# A minibinder against the exposed strand of TsaE

The target was the tRNA threonylcarbamoyladenosine biosynthesis protein TsaE from Nocardiaceae (possibly a single domain of it): MTDHRMLTTVDDTEALGRELAGQLQAGDLVILDGPLGAGKTALTRGIAAGLGVEGRVSSPTFIIARQHRAGAHPGAVALVHVDAYRLGGDLDELDALDLDTDLDHAVVVVEWGLGVVEHLADRHLRVQLRREPESDVRTAEWEWIAAN

The starting binder was a 75-residue miniprotein: PLRLADYEPLIRGRFVMRNPAGRLLKVYVLLNPKGDPDDPFDRYRVLAQEPGEELIELAPSDPIFRFFVRLIANQ

The predicted pose of the binder on its target:
Amino acid sequence: MTDHRMLTTVDDTEALGRELAGQLQAGDLVILDGPLGAGKTALTRGIAAGLGVEGRVSSPTFIIARQHRAGAHPGAVALVHVDAYRLGGDLDELDALDLDTDLDHAVVVVEWGLGVVEHLADRHLRVQLRREPESDVRTAEWEWIAAN
Amino acid sequence: PLRLADYEPLIRGRFVMRNPAGRLLKVYVLLNPKGDPDDPFDRYRVLAQEPGEELIELAPSDPIFRFFVRLIANQ
Repeated sequence: MTDHRMLTTVDDTEALGRELAGQLQAGDLVILDGPLGAGKTALTRGIAAGLGVEGRVSSPTFIIARQHRAGAHPGAVALVHVDAYRLGGDLDELDALDLDTDLDHAVVVVEWGLGVVEHLADRHLRVQLRREPESDVRTAEWEWIAAN
Repeated sequence: PLRLADYEPLIRGRFVMRNPAGRLLKVYVLLNPKGDPDDPFDRYRVLAQEPGEELIELAPSDPIFRFFVRLIANQ
């Protein structure tokens, strides 16, 4: 059930994101876990590209959430990108984002979402990114997690 | 009063940010159909709302307006 990948460059991380997008559809929740600099935003850029969304994915420190509309081509899927670290653990502020409504029509990707957002969906794709100390290499592990 | 539903077809960006006071702010970048398409600060309007408060329109001089319009226009 758990898949693994070694990621030597940022392009490798983005390529994995495009690959994972092939497994995603509106209603899917993706939870990205990993330390600062492990490639969560780069992976999200890859996912966005694979879903065919409009707009560039970036991570300015004050933006908590952004909706990216599906592009014009058939089969494009909208994406909502959230950084839960920037909520500071405030569950009332999480509820104010209305992510359950977004899941009706989009893939929702949550950086720093582990332990915070699992309740929003009956299943989610968990992606764990790691950066080895003193190395530029990243690794990714991912698995679909179903609620019982 | 401004109602977001009246602008749904015009929305080009939806964001949530933490404002300088530390509170959440929902931000909506809208296409301005009457605006000059060659001037990004006239091509777009920006609406904002703190949770539980009224939706307001931001002036083009507002730093939040300028940041999000540049973000949408420069993609």

The site centred on a target strand running from Ile64 to Gln67, preceded by a loop carrying Pro60, Phe62 and Ile63. Around it lay the target's Gly55, Arg56, Arg69 and Asp98 in loops, and Arg86, Glu93, Ala96 and Leu97 in helices. Binder strand 1 paired with the target strand, binder strand 2 reached the Glu93–Asp98 stretch, and binder helix 2 faced the Phe62 loop.

All structures and binding outcomes here came from prediction, and none was measured. Each design was compared with its parent, the best design up to that point.

## Helix 2 and strand 1

The first design carried F68L in helix 2, where binder Phe68 had packed against target Phe62 and Ile63. The substitution was predicted to improve binding. Leu68 only grazed Ile63, while binder Arg18 gained packing against target Ile64. A smaller hydrophobic side chain may have let the neighbouring strand settle more closely. This design became the parent.

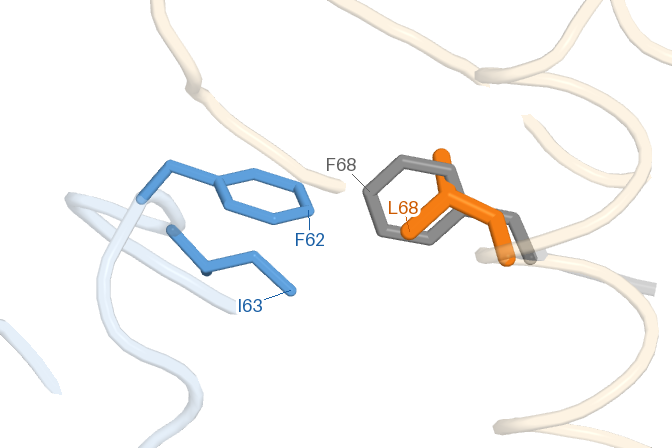
F68L beside target Phe62 and Ile63, with the old side chain in gray, the new one in orange and target residues in blue. The close-ups each come from a single predicted structure, whose polar contacts are dashed; some don't hold up in repeat predictions, and the text doesn't count them.

In R14K/P63A/F67D, binder Arg14 had packed against target Gln67 and hydrogen-bonded to it through both backbone and side chain. Binder Phe67 had covered target Pro60, Phe62 and Ile63, and binder Pro63 had made no lasting contact. The predicted consequence for complex formation was a gain. Lys14 kept the backbone pairing and packing but not the side-chain bond, Ala63 stayed clear of the target, and Asp67 touched only Phe62. The contacts did not explain the gain, and this design alone could not assign it to one substitution. All three were carried forward.

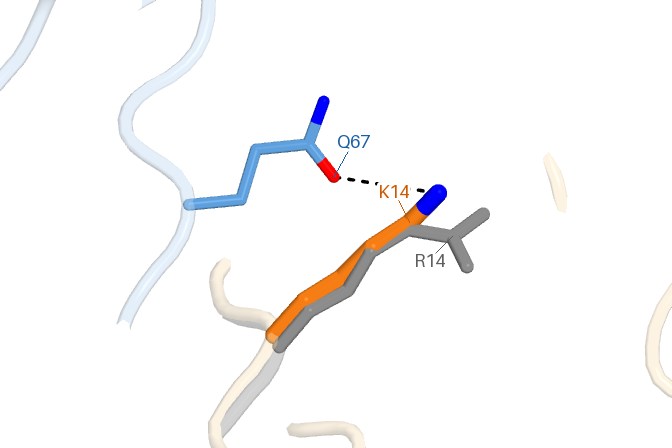
R14K next to target Gln67.

R18K altered a binder arginine that had packed against target Ile64, hydrogen-bonded to the backbone of Arg86 and Leu87, and formed a salt bridge with Glu93. The resulting complex was modelled as looser than the parent's. Lys18 kept everything except the bond to Leu87, and binder Asp67 lost contact with target Phe62. Charge alone therefore seemed insufficient, probably because arginine's broad guanidinium group can reach several acceptors at once. Arg18 was retained.

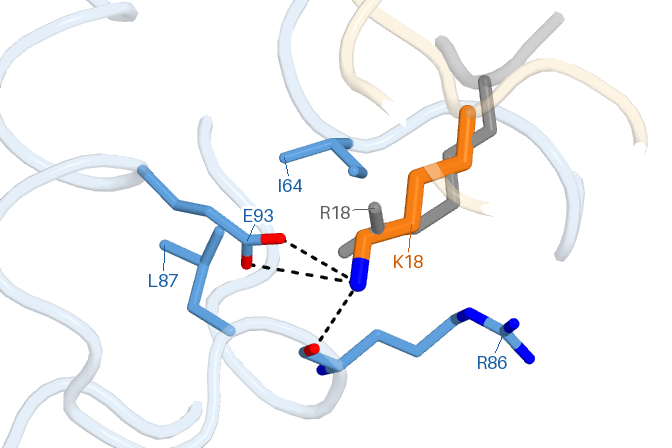
R18K among target Ile64, Arg86, Leu87 and Glu93.

K14R/L30V/A63P reversed two earlier substitutions and added one in strand 2. Of the binder residues replaced, only Lys14 had steadily touched the target, at Gln67. In predicted binding, the design roughly matched the parent, which was kept. Arg14 regained its side-chain hydrogen bond to Gln67, while Val30 and Pro63 made no lasting contact. Unless effects cancelled, that bond added little, which pointed to F67D as the source of the earlier gain.

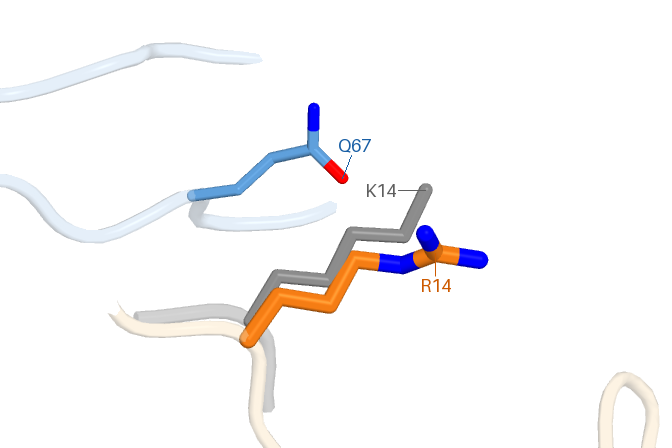
K14R next to target Gln67.

## The core of strand 1

M17F replaced the binder methionine that had packed against target Phe62. It severely impaired predicted binding and was discarded. No reliable bound arrangement emerged, so new contacts could not be read. A rigid ring may not have fitted the space that flexible methionine occupied beside the target loop.

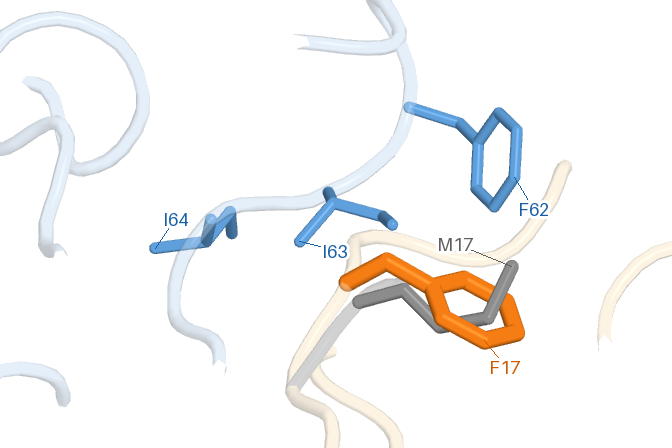
M17F with target Phe62, Ile63 and Ile64.

F15D put a carboxylate where binder Phe15 had rested on target Ile63 and Arg66. As far as predicted binding went, it was detrimental, and the parent stood. Asp15 still touched both residues and formed a salt bridge with Arg66, and binder Leu71 gained contact with target Phe62 and Arg66. However, binder Gln75 lost its hydrogen bonds to Arg66 and the backbone of target Arg56. The new ion pair apparently did not repay the loss of those bonds and of the aromatic surface.

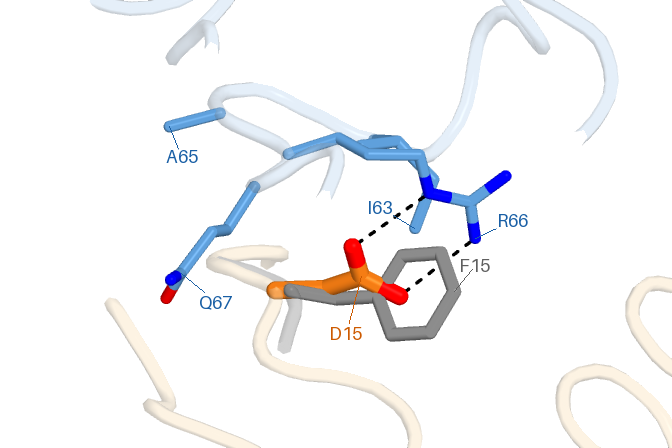
F15D with target Ile63, Ala65, Arg66 and Gln67.

F15Y/V16I/K26H changed binder Phe15 together with Val16 and Lys26. Val16 had paired through its backbone with target Ile64 and Ala65 and packed against both and Leu97, while Lys26 had formed a salt bridge with target Asp98. The expected result was a loss of binding, and the set was dropped. Tyr15 kept the phenylalanine's contacts, but Ile16 no longer packed against Ile64. His26 traded the salt bridge for a hydrogen bond to the backbone of target Ala96, and binder Gln75 lost its bond to target Arg56. Any of these changes could have contributed.

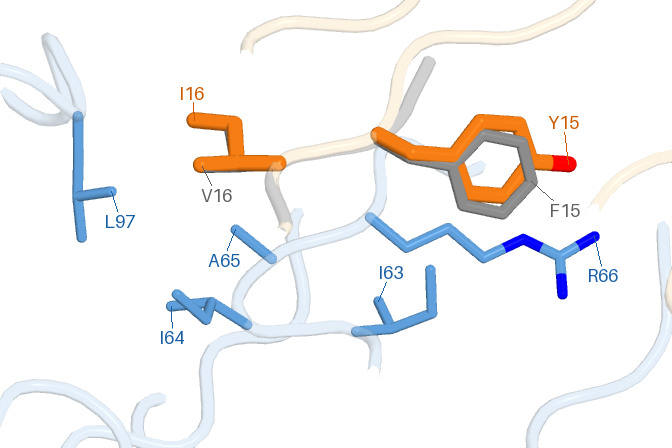
V16I and F15Y with target Ile63, Ile64, Ala65, Arg66 and Leu97.

K14R/R18F altered binder Lys14, paired with target Gln67, and binder Arg18, bonded to target Arg86, Leu87 and Glu93. The computed effect on complex formation was a large loss, so the parent was kept. Arg14 made the same contacts as lysine, and binder Leu68 gained packing on target Ile63. Phe18 lay against target Ile64, Arg86 and Glu93 without the hydrogen bonds or salt bridge. Since arginine at position 14 had been tolerated before, the likelier cause was a nonpolar ring among groups that needed hydrogen-bond donors.

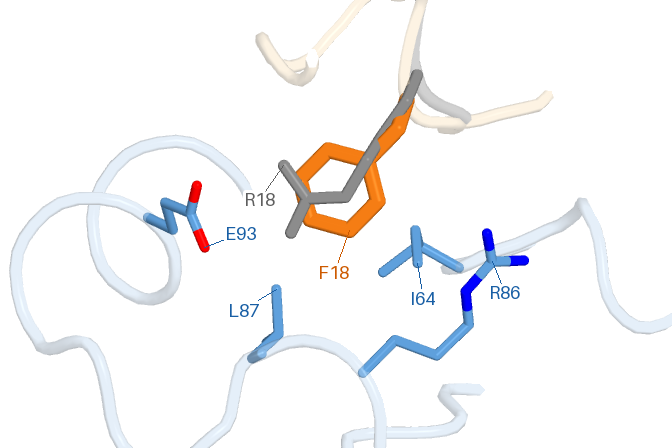
R18F among target Ile64, Arg86, Leu87 and Glu93.

## Helix 2 and the flanking contacts

D67F restored the original residue where binder Asp67 had touched target Phe62. This complex was predicted to be far looser than the parent's, and Asp67 stayed. Phe67 packed against target Pro60 and Ile63 but no longer against Phe62. Made alone, this reversal supported F67D as the main source of the earlier gain. The contacts did not establish why, although a bulky ring might have held helix 2 in a poorer position against the loop.

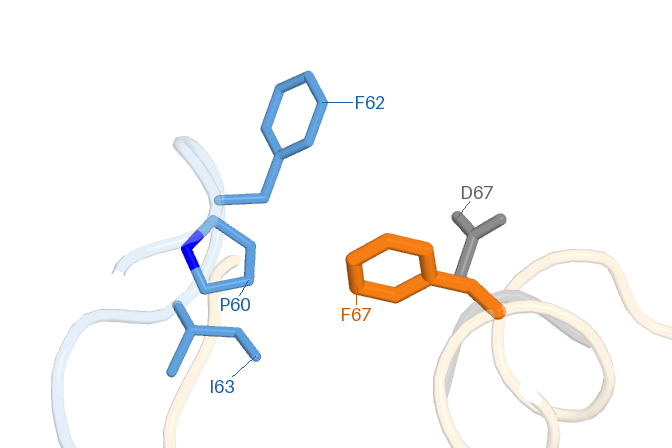
D67F with target Pro60, Phe62 and Ile63.

K14F/L24K/L68E replaced binder Lys14, Leu24 and Leu68, which had contacted target Gln67, Glu93 and Phe62, respectively. In predicted binding it fell far below the parent and was set aside. No dependable complex was obtained. Placing a glutamate against the Phe62 ring was a plausible penalty, but the substitutions could not be separated.

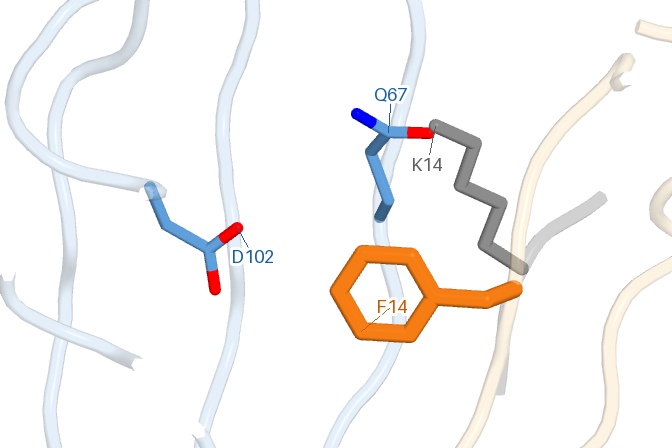
K14F with target Gln67 and Asp102.

In I11D/M17L, binder Ile11 had made a backbone hydrogen bond to target Arg69, and binder Met17 had packed against target Phe62. The pair greatly weakened predicted binding and was not kept. The binder's placement was too uncertain to yield contacts. Together with M17F, this suggested that position 17 needed an unbranched, flexible side chain, although Asp11 may have shared responsibility.

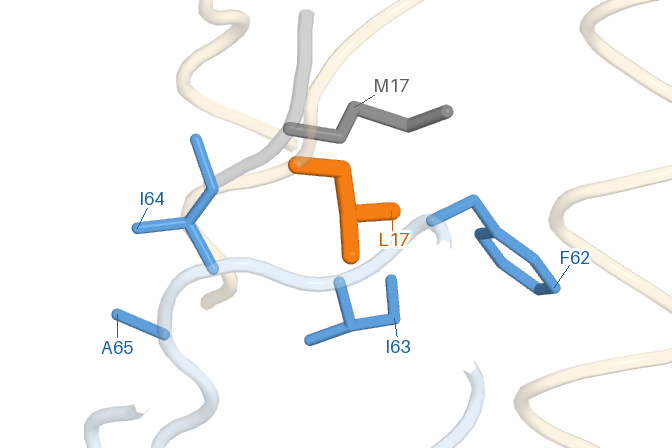
M17L, overlaid on the parent's pose, with target Phe62, Ile63, Ile64 and Ala65.

Q49H/L71I changed binder Gln49, in strand 3 and without lasting target contact, and binder Leu71, which had packed against target Pro60. For predicted binding, the combination was beneficial. His49 stayed off the target, whereas Ile71 packed against target Phe62. Binder Pro51 gained contact with target Ala96, and binder Gln75 lost its bond to the backbone of target Arg56. Extra aliphatic packing around Phe62 was a reasonable explanation, though an indirect effect of His49 was not excluded. This design became the parent.

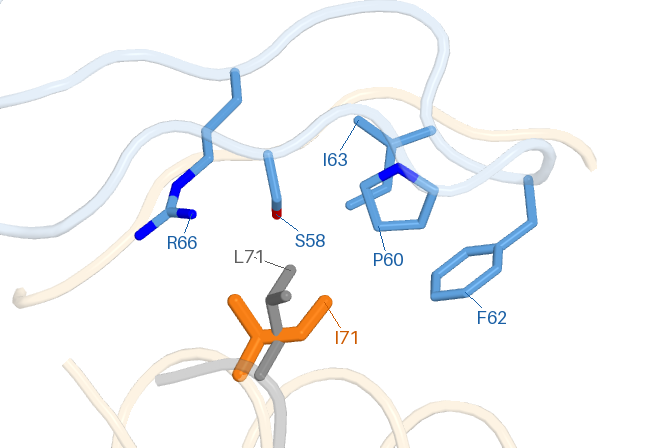
L71I with target Ser58, Pro60, Phe62, Ile63 and Arg66.

## The paired strand and its surroundings

K14E/F15L replaced binder Lys14, which in this parent paired with, hydrogen-bonded to and packed against target Gln67, and binder Phe15, which lay on target Ile63 and Arg66. The modelled result was a large loss of binding, and the parent stood. No trustworthy pose was found. Either the charge reversal or the loss of the ring might have unsettled the strand pairing.

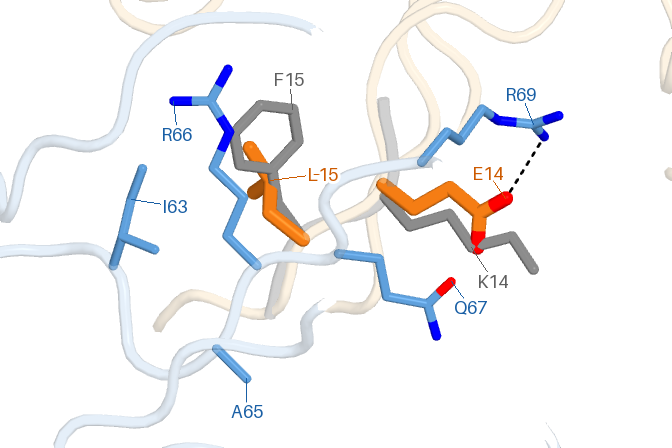
K14E and F15L with target Ile63, Ala65, Arg66, Gln67 and Arg69.

F15W/V16L/Q75E changed binder Phe15 (on target Ile63 and Arg66), Val16 (packed against target Ala65 and Leu97) and Gln75 (touching target Gly55 and bonded to Arg66). The predicted consequence for the complex was a large loss, and the set was dropped. Trp15 kept the same partners, and Leu16 kept its backbone pairing but shifted its packing from Ala65 to Ile64. Glu75 formed a salt bridge with Arg66 and bonded to the backbone of target Arg56, and binder Arg18 gained a backbone bond to target Phe62. However, binder Leu68 and Ile71 both lost contact with Phe62. Larger residues on the strand may have displaced helix 2, outweighing the added polar contacts.

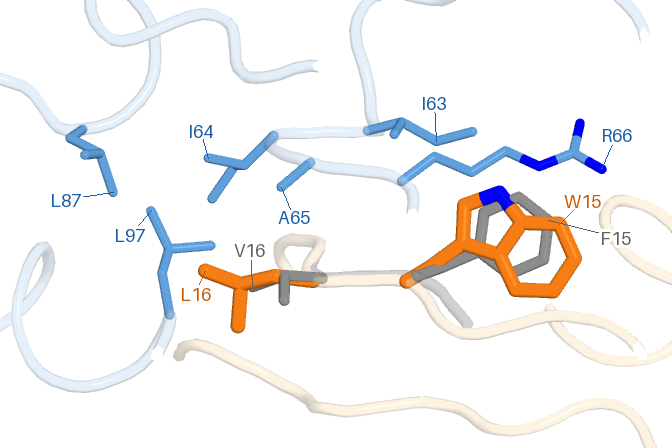
V16L and F15W with target Ile63, Ile64, Ala65, Arg66, Leu87 and Leu97.

In I11D/R12E/K26R, binder Ile11 had only brushed target Arg69, and binder Arg12 had sat close to that like charge. Binder Lys26 had bonded to the backbone of target Ala96 and formed a salt bridge with Asp98. The complex was computed to be much looser than the parent's, and the substitutions were not kept. Asp11 packed against Arg69, and Glu12 formed a salt bridge with it and a backbone bond to target Arg66. Arg26 bonded to the backbone of target Ala96 and Leu97 but lost Asp98. Binder Arg18, Leu68 and Gln75 also lost their packing on target Ile64, Phe62 and Gly55, respectively. Better charge matching at the edge seemed not to offset these wider losses.

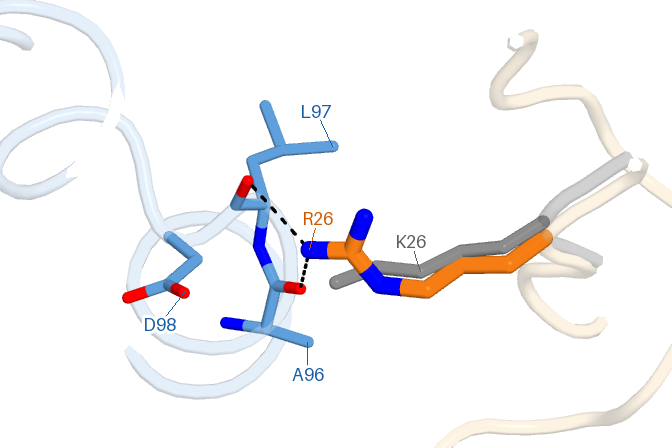
K26R with target Ala96, Leu97 and Asp98.

V16H/L68W replaced binder Val16, paired with the target strand and packed against Ala65 and Leu97, and binder Leu68, which touched target Phe62. In predicted binding it stood far below the parent and was discarded. No credible bound structure resulted. Histidine was probably too large and polar for the valine's niche, and tryptophan returned bulk to a position where trimming it had helped, but neither was tested alone.

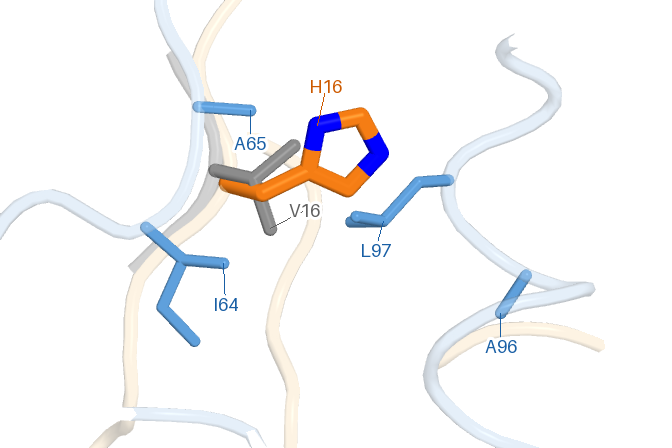
V16H with target Ile64, Ala65, Ala96 and Leu97.

## The best design and the needs of the site

The best design carried R14K/Q49H/P63A/F67D/F68L/L71I. It had a confidently modelled interface and was predicted to bind far better than the starting binder.

Its sequence was: PLRLADYEPLIRGKFVMRNPAGRLLKVYVLLNPKGDPDDPFDRYRVLAHEPGEELIELAPSDAIFRDLVRIIANQ

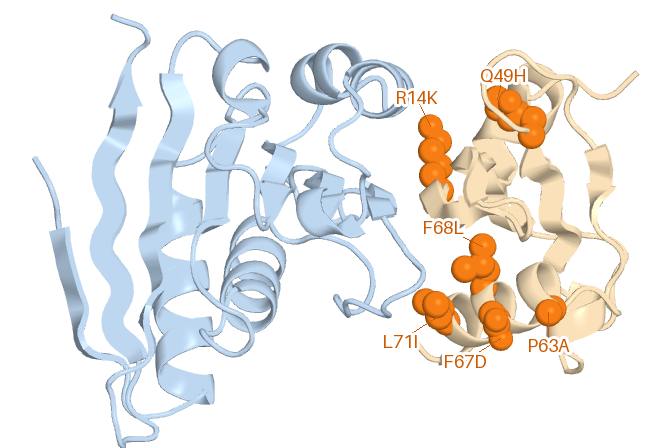
The final complex, with the target in pale blue, the binder in pale orange and side chains that differ from the start as orange spheres.

The predictions favored a binder strand paired with target Ile64, Ala65 and Gln67. On that strand they favored Phe15 over target Ile63 and Arg66, compact Val16 against target Ala65 and Leu97, and flexible Met17 against target Phe62. Binder position 18 did best as arginine, linking the backbone near target Arg86 with Glu93, while position 14 accepted lysine or arginine. Binder Lys26, opposite target Asp98, and Val16 were changed only in combinations, so the case for them was less direct.

Around target Phe62, the predictions favored moderately sized side chains on binder helix 2: Asp67, Leu68 and, with less certainty, Ile71. They argued against aromatic residues at binder positions 17, 18, 67 and 68, and against adding salt bridges to target Arg66 or Arg69 at the expense of existing packing and hydrogen bonds.